Designing a Minibinder Against a Pedobacter Protein

The target was a cyclic nucleotide-binding domain-containing protein from an unclassified Pedobacter, possibly represented here by just one domain. The site lay near the end of its chain, where helices and loops presented aromatic side chains among basic ones. The binder was a helical miniprotein of 63 residues. All structures and all effects on binding described here came from computation, not from experiment.

Target sequence: MISNSVFTLLLERLASFYPLSAGLVNALRPFLKEHDGLKGEILLQKGKKGDQVWFICEGHAREIGVDLENGNEMTSWFWFKEDFIFAYPGFFSQQPAESAVELIEECRLIEMDYEDFILLRDTFPEVWPLVESIRHYYDHLRLTHLKDLQSLSAKVKYLKFYHEHKSLFNIARHKDIANFLGIKDDGFNRYNS

Starting binder sequence: MTEEELEDKLGQIKFLYEVLKEELEKNGKDSSIESVFEKLKKDLDFENMEEILEEFKKELEEE

The two are predicted to dock like this:
Amino acid sequence: MISNSVFTLLLERLASFYPLSAGLVNALRPFLKEHDGLKGEILLQKGKKGDQVWFICEGHAREIGVDLENGNEMTSWFWFKEDFIFAYPGFFSQQPAESAVELIEECRLIEMDYEDFILLRDTFPEVWPLVESIRHYYDHLRLTHLKDLQSLSAKVKYLKFYHEHKSLFNIARHKDIANFLGIKDDGFNRYNS
Amino acid sequence: MTEEELEDKLGQIKFLYEVLKEELEKNGKDSSIESVFEKLKKDLDFENMEEILEEFKKELEEE
């Protein structure tokens, strides 16, 4: 059974999205597993079925997509403490994942299987609006990021992100932050050719 | 640290230095290299930070 400390953290976060019944709280805990992850661990591989969801108790993760121009891997998203990680898209539809998920530092996670999520959803009516609220939150974050990519200069995006997430700058590589922010090579490379 | 890791951290420091210097200038604050470096050392805790900043300073002076 997962520890009280991580369970409390999860419940507080879930409750911020929608009220939780005592019945749901009691039914939820047995389906949850703790997962201690290492830097570089791949939680989800592109093309695999994304049949788990994770909650970050501590640590950071990134989404790995593909640069369509050259076929290279590129960072397309970051997750922070108290974020939910699920295949985006793919978890709810049970279709192959379109991106990979990598831990960029040592992490403490809670995980739940899709089948256990479905049992909870079918049993407790508040799971529907709870999940809708969580999905809406992430849809809004993704839309806001798209607007920033379209509207803001590289310097404004970088400074904004730095002020919002200073701790990430100790952990993530500059190239991955630049990928996420849509920043092209601008000649800051030490070995300019 | 590897050469690749150093290049990545130098890239990060170069970009941060530029944007933080401009922000400080816009706000009428001390934007000297020393002031920006103190802010970076306060915000970041890279294991080899002094080494990285000295390498960046050397490159900046060479132009």
């Amino acid at each position: 059974m997962i520890s009280n400390s991580v369970f409390t953290l999860l419940l507080e976060r879930l409750a911020s999205f929608y009220p939780l019944s005592a019945g749901l709280v009691n039914a939820l805990r047995p389906f949850l597993k703790e997962h201690d992850g290492l830097k570089g661990e791949i939680l989800l591989q592109k093309g695999k079925k994304g049949d788990q969801v994770w909650f970050i108790c501590e640590g950071h993760a990134r989404e790995i997509g593909v640069d369509l121009e050259n076929g290279n891997e590129m960072t397309s998203w970051f997750w922070f403490k108290e974020d939910f990680i699920f295949a985006y898209p793919g978890f709810f539809s049970q279709q192959p994942a379109e991106s990979a998920v990598e831990l960029i530092e040592e992490c403490r996670l809670i995980e739940m299987d899709y089948e256990d999520f479905i049992l909870l959803r079918d049993t407790f009516p508040e799971v529907w609006p709870l999940v809708e609220s969580i999905r809406h939150y992430y849809d809004h974050l993704r839309l806001t990021h798209l607007k920033d990519l379209q509207s803001l200069s590289a310097k404004v995006k970088y400074l904004k992100f730095y002020h919002e997430h200073k701790s990430l700058f100790n952990i993530a590589r500059h190239k991955d932050i630049a990928n996420f922010l849509g920043i092209k090579d601008d000649g800051f490379n030490r070995y300019n050719s | 640290m590897t050469e690749e890791e150093l290049e990545d951290k130098l890239g990060q420091i170069k970009f941060l230095y530029e944007v933080l210097k401009e922000e400080l200038e816009k706000n009428g604050k001390d934007s000297s290299i020393e002031s920006v470096f103190e802010k970076l050392k306060k915000d970041l805790d890279f294991e080899n930070m002094e080494e990285i900043l000295e390498e960046f300073k050397k490159e900046l002076e060479e132009e």

Residues numbered above 150 belong to the target, and the rest to the binder. Initially, the binder's first helix laid F15, L16, V19 and L20 against a largely nonpolar target surface that included Y158, L159 and Y162. Its second helix and the following loop met target Y162, K166, F169 and N170, while its third helix reached R190. Each trial changed the best design so far, called the parent.

Trial 1 made the first-helix changes K9->R and F15->V. K9 had no stable partner, while F15 lay against target A154, K155, Y158, H174, I183 and F188. The variant ranked higher and became the parent. R9 hydrogen-bonded to the backbone of F169 and N170, and V15 retained only Y158, H174 and F188. The new bonds may have outweighed the lost packing, although neither change was tested alone.

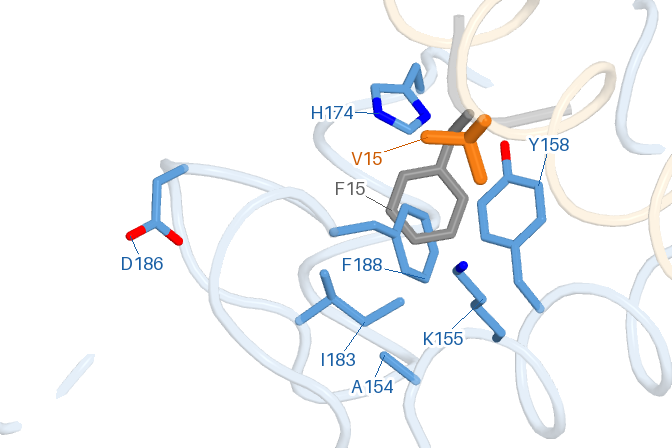
F15->V near target Y158, H174 and F188, with the old side chain gray, the new one orange and target residues blue. In every panel, a dashed line is a polar contact in that particular model; the text goes by what most predictions agree on, which may be fewer bonds.

Trial 2 combined E23->Y with L44->E. E23 had touched target L159 and hydrogen-bonded to H163, and the loop residue L44 had rested on F169 and N170. Predicted binding was greatly reduced, and the binder could not be placed reliably. Putting a charge against the F169 ring was one plausible cost.

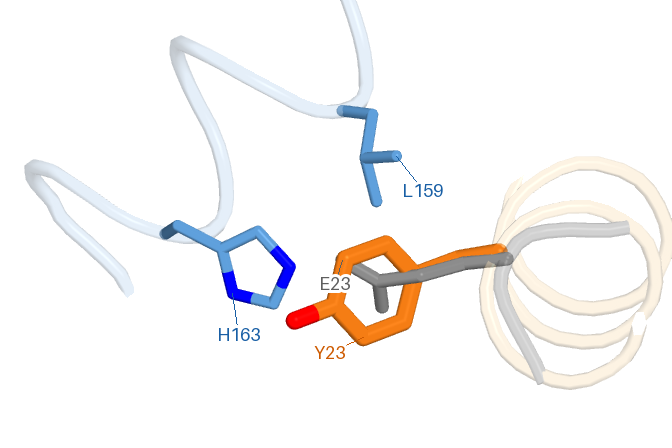
E23->Y overlaid on the parent's pose, beside target L159 and H163.

Trial 3 introduced R9->L, E22->Q and L44->F. R9 had bonded to the target backbone, E22 had formed a salt bridge with K155, and L44 had touched F169 and N170. The design ranked far lower, with an uncertain placement. Leucine cannot make side-chain hydrogen bonds and glutamine lacks a charge, so two polar attachments probably suffered together.

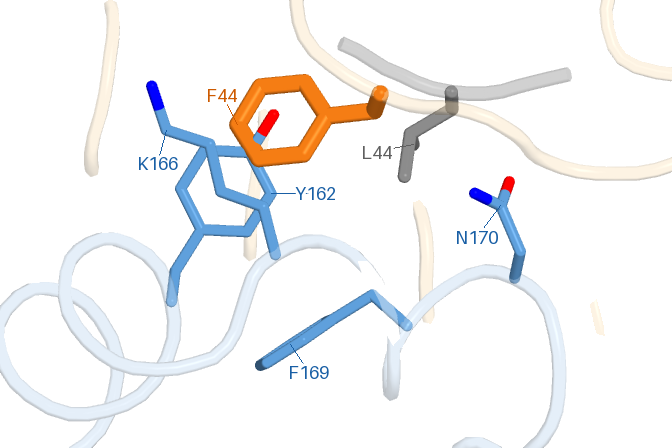
L44->F overlaid on the parent's pose, near target F169 and N170.

In trial 4, E22->K and D43->Q replaced the acidic partners of target K155 and K166. D43, on the second helix, had also hydrogen-bonded to Y162. The modelled interface deteriorated sharply, leaving no dependable arrangement. Neither replacement could form a salt bridge with lysine, and K22 may have repelled K155.

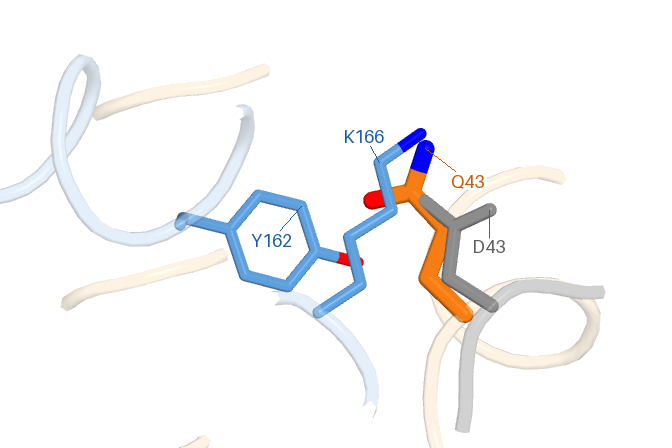
D43->Q overlaid on the parent's pose, beside target Y162 and K166.

Trial 5 paired L40->F with D45->I. L40, on the second helix, had only grazed target Y162, and the backbone of loop residue D45 had bonded to N170. The variant ranked much worse and had no trustworthy docking position. Since isoleucine can make the same backbone bond, the contacts offered no clear explanation.

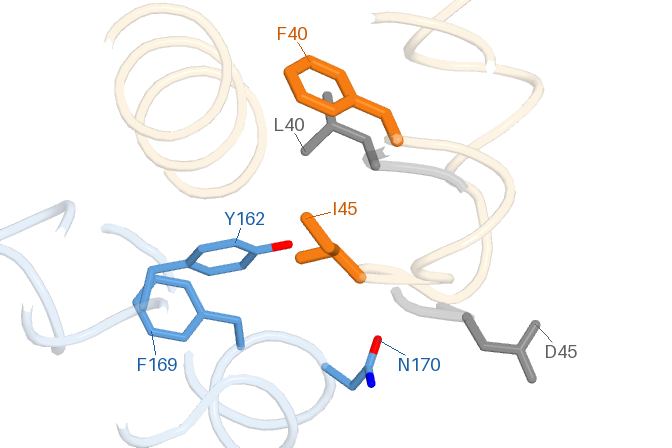
D45->I and L40->F overlaid on the parent's pose, near target Y162, F169 and N170.

Trial 6 made E22->W, L44->S and F46->N. E22 had paired with target K155, while L44 and, marginally, F46 had touched F169 and N170. Predicted binding was reduced substantially. W22 lay against K155 and L159, and S44 hydrogen-bonded to N170, but D45 lost its bond there. The new contacts apparently could not replace the salt bridge and the loop's nonpolar packing.

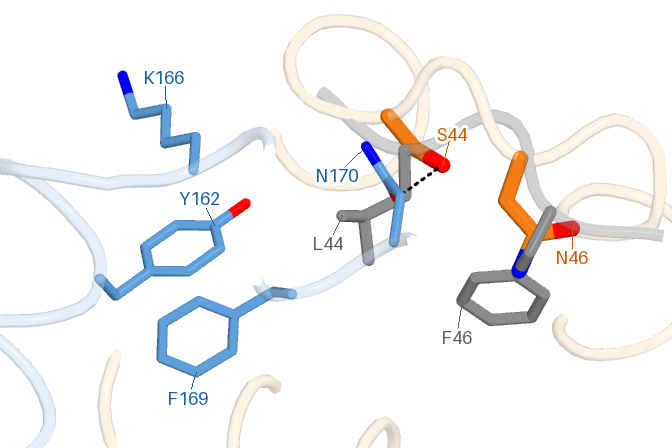
L44->S and F46->N near target F169 and N170.

Trial 7 brought together Q12->N, E18->D and D45->W. Q12 had bonded to the target's F169 backbone and leaned on H174, E18 had brushed K155 and F188, and D45 had bonded to N170. The design ranked far lower, its position unresolved. Asparagine may have been too short to reach F169, though the bulky loop change could also have been responsible.

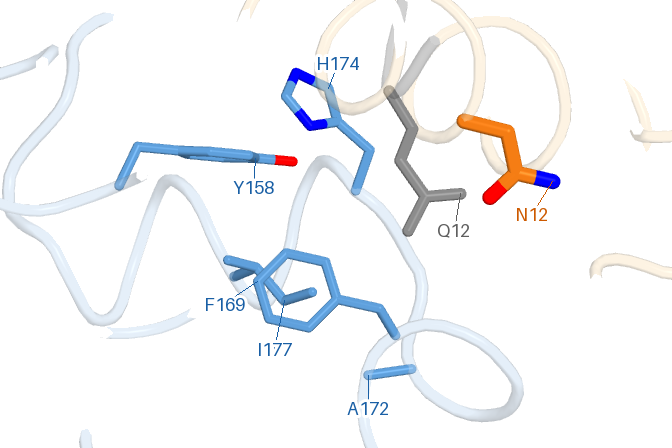
Q12->N overlaid on the parent's pose, near target F169 and H174.

Trial 8 tested R9->E and E22->D, at the residues that had held the target's F169 and N170 backbone and its K155 side chain. The variant ranked much worse. The binder adopted a different pose, in which neither new residue had a lasting contact. Glutamate cannot donate hydrogen bonds as arginine does, which may have loosened the original arrangement.

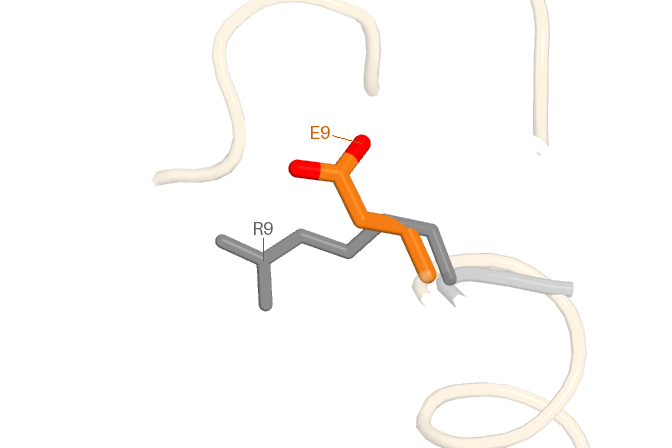
R9->E with the parent laid onto the variant's pose and no target residue near enough to draw.

Trial 9 again replaced the backbone-binding arginine through R9->E, now with E18->M at a residue that had skimmed target K155 and F188. The modelled interface deteriorated greatly. The binder again shifted, with both new side chains unengaged. Because E22 was retained this time, suspicion fell on the shared change at position 9.

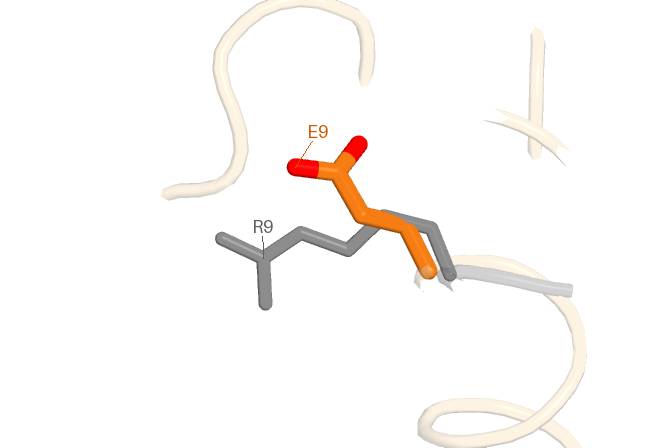
R9->E with the parent superimposed on the new pose, without nearby target residues.

Trial 10 combined Q12->D and E23->F. Q12 had hydrogen-bonded to the target's F169 backbone, and E23 to H163. Predicted binding was severely reduced, and no reliable complex emerged. Aspartate lacks glutamine's donor group and phenylalanine has no polar group, so both bonds were probably forfeited.

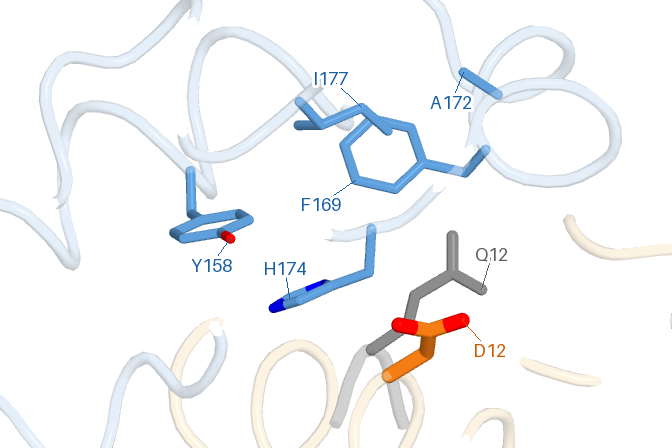
Q12->D near target Y158, F169 and H174.

Trial 11 made V15->W and L16->V in the middle of the first helix. V15 had touched target Y158, H174 and F188, and L16 had touched Y158, Y162 and F169. Predicted binding was essentially unchanged, so the parent was retained. W15 left F188 but reached A154, K155 and I183, whereas both V16 and R9 lost contact with F169. A gain from the large ring may have offset a loss from the shorter neighbor.

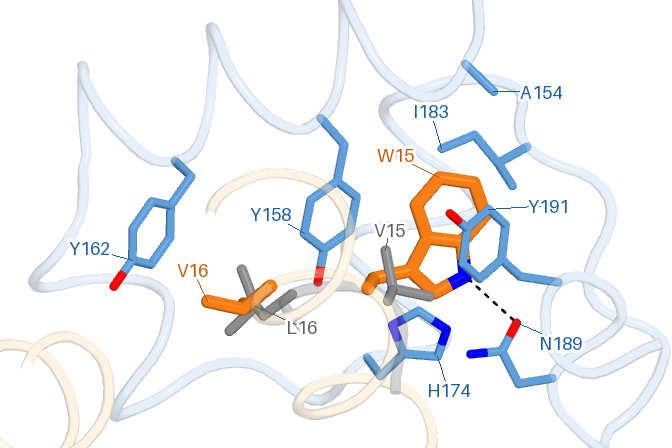
V15->W and L16->V near target A154, Y158, Y162, H174 and I183.

Trial 12 introduced R9->F, K14->Q and E22->P. K14 had been unengaged, while R9 had bonded to the target backbone and E22 to K155. The design ranked far lower. Q14 and E7 gained polar contacts with R190, but F9 and P22 found no partners, and D8 lost its hold on R173 and H174. Proline may also have disturbed the helix.

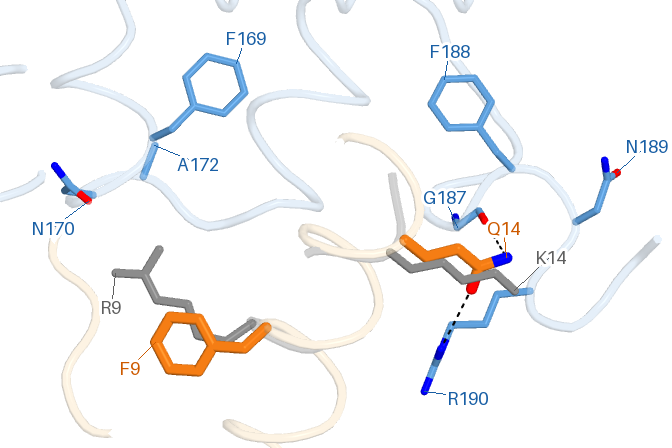
R9->F and K14->Q near target F169, N170 and R190.

Trial 13 made R9->K, E18->T and E22->H. R9 had bonded to target F169 and N170, E18 had lightly touched K155 and F188, and E22 had paired with K155. The variant ranked lower. All three replacements made only glancing contacts, and Q12 traded its bond to F169 for bonds to Y158 and H174. Positive charge alone seemed insufficient at position 9, although the lost salt bridge confounded that inference.

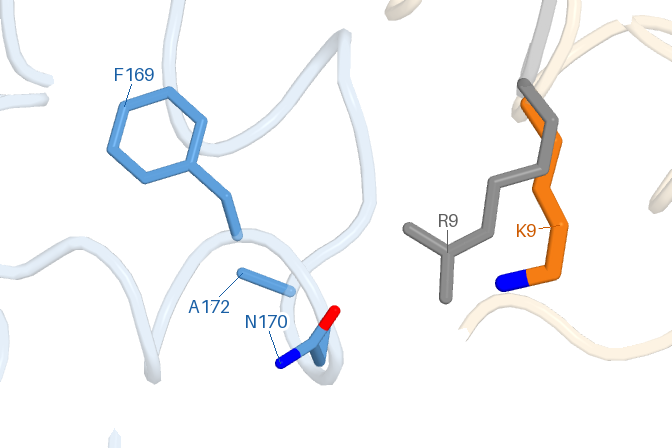
R9->K beside target F169, N170 and A172.

Trial 14 applied R9->L, L16->G and E23->F. R9 and E23 had supplied hydrogen bonds to the target backbone and H163, respectively, and L16 had sat among Y158, Y162 and F169. The modelled interface deteriorated markedly, and the binder's position became uncertain. Besides the removal of polar groups, glycine probably left a cavity and weakened the helix.

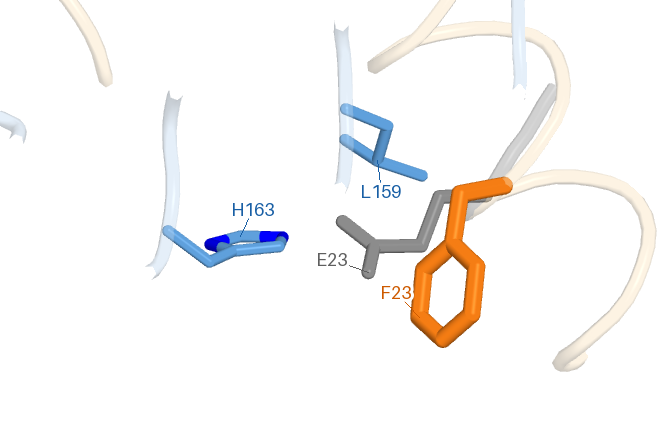
E23->F overlaid on the parent's pose, beside target L159 and H163.

Trial 15 comprised D8->Y, Q12->D and E22->V. D8 had touched target R173 and bonded to the backbone of H174 and K175, Q12 had bonded to F169, and E22 had paired with K155. The design ranked much worse, with no convincing placement. Polar attachments were probably lost all along the first helix.

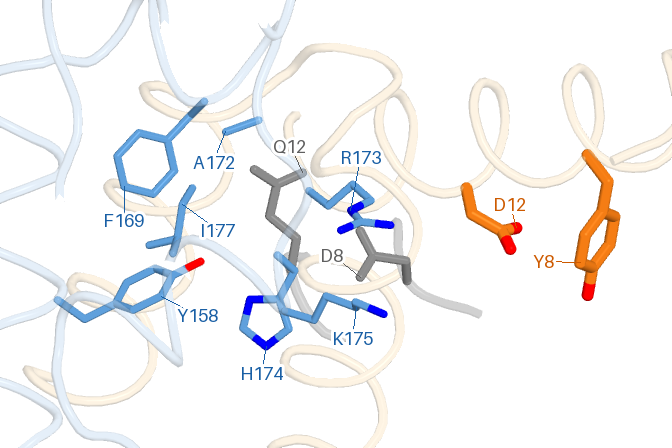
D8->Y and Q12->D overlaid on the parent's pose, near target F169, R173, H174 and K175.

Trial 16 combined V15->W, D45->N and E63->Q. V15 had touched target Y158, H174 and F188, D45 had bonded to N170, and the terminal E63 had been free. Predicted binding was improved, and this variant became the parent. W15 spread across A154, K155, Y158, H174 and I183, N45 kept the backbone bond, and Q63 met Y191. Tryptophan may have paid off with L16 still beside it, but the other changes could have contributed.

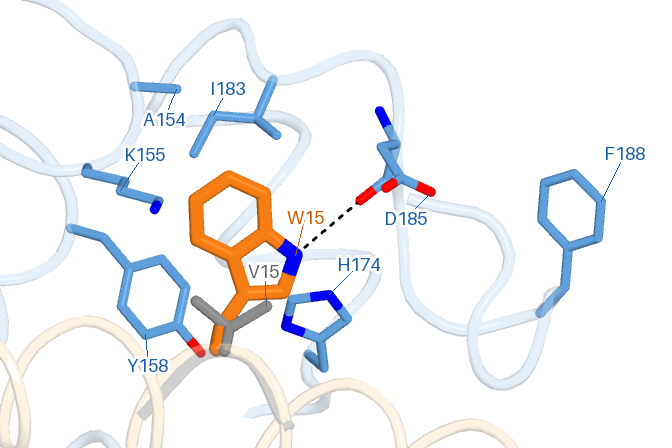
V15->W among target A154, K155, Y158, H174 and I183.

Trial 17 paired E4->D with E59->I. E4 had no persistent contact, while E59, on the third helix, had formed a salt bridge with target R190. The variant ranked higher and replaced the parent. D4 remained unengaged, I59 settled against F188 and Y191, and R9 regained a bond to F169 lost in trial 16. Covering the aromatic rings was probably worth more than the salt bridge, though I59 was not tested alone.

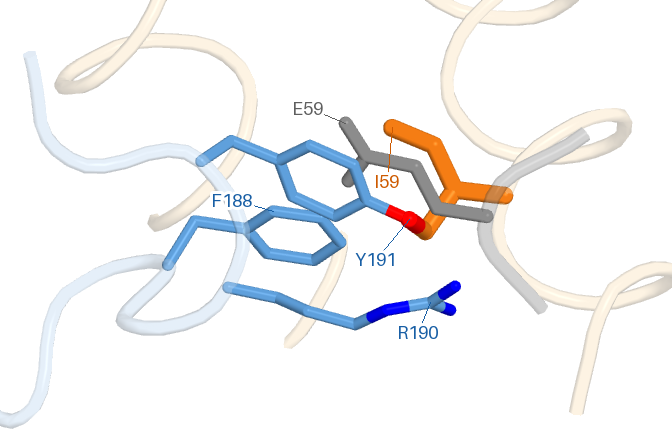
E59->I near target F188, R190 and Y191.

Trial 18 tested E7->W and L44->Y. E7, on the first helix, had grazed target F188 and N192, and L44 had rested on Y162, F169 and N170. The design ranked far lower. W7 reached F188, but Y44 lost N170, and the contacts of R9 with F169, L16 with Y158 and V19 with K155 disappeared. The larger rings may have displaced the first helix.

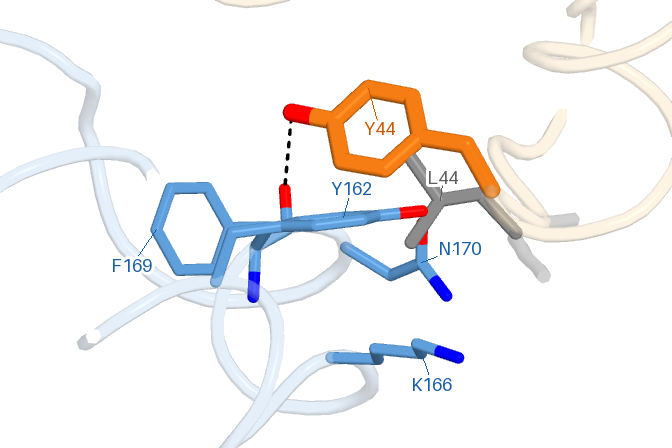
L44->Y near target Y162, F169 and N170.

The best design came from trial 17 and carried E4->D, K9->R, F15->W, D45->N, E59->I and E63->Q. It ranked far above the starting binder, and its interface was predicted with confidence.

Final binder sequence: MTEDELEDRLGQIKWLYEVLKEELEKNGKDSSIESVFEKLKKDLNFENMEEILEEFKKILEEQ

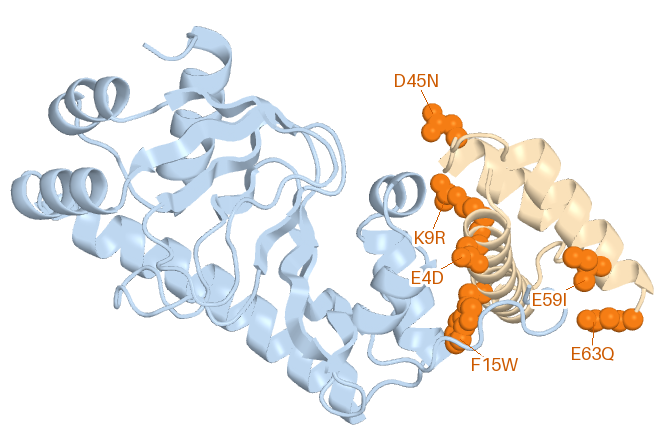
The final complex, with the target pale blue, the binder pale orange and the changed side chains as orange spheres.

For this target, the predictions favored a nonpolar helix face with binder W15, L16, V19 and L20 covering the surface around target Y158 and Y162, although valine also served at position 15. They favored leucine at loop position 44 against F169, and nonpolar side chains on the third helix, with F56 against F188 and I59 against F188 and Y191.

Around this packing, the favored designs used D8, R9 and Q12 to hydrogen-bond to the target backbone, E22 and D43 to pair with K155 and K166, E23 to bond to H163, and N45 and F46 to hold N170. The predictions argued against replacing R9, shortening Q12, altering the acidic residues at 8, 22, 23 and 43, or putting polar or aromatic side chains at 44. Because every trial combined changes, these preferences remained inferences about the individual positions.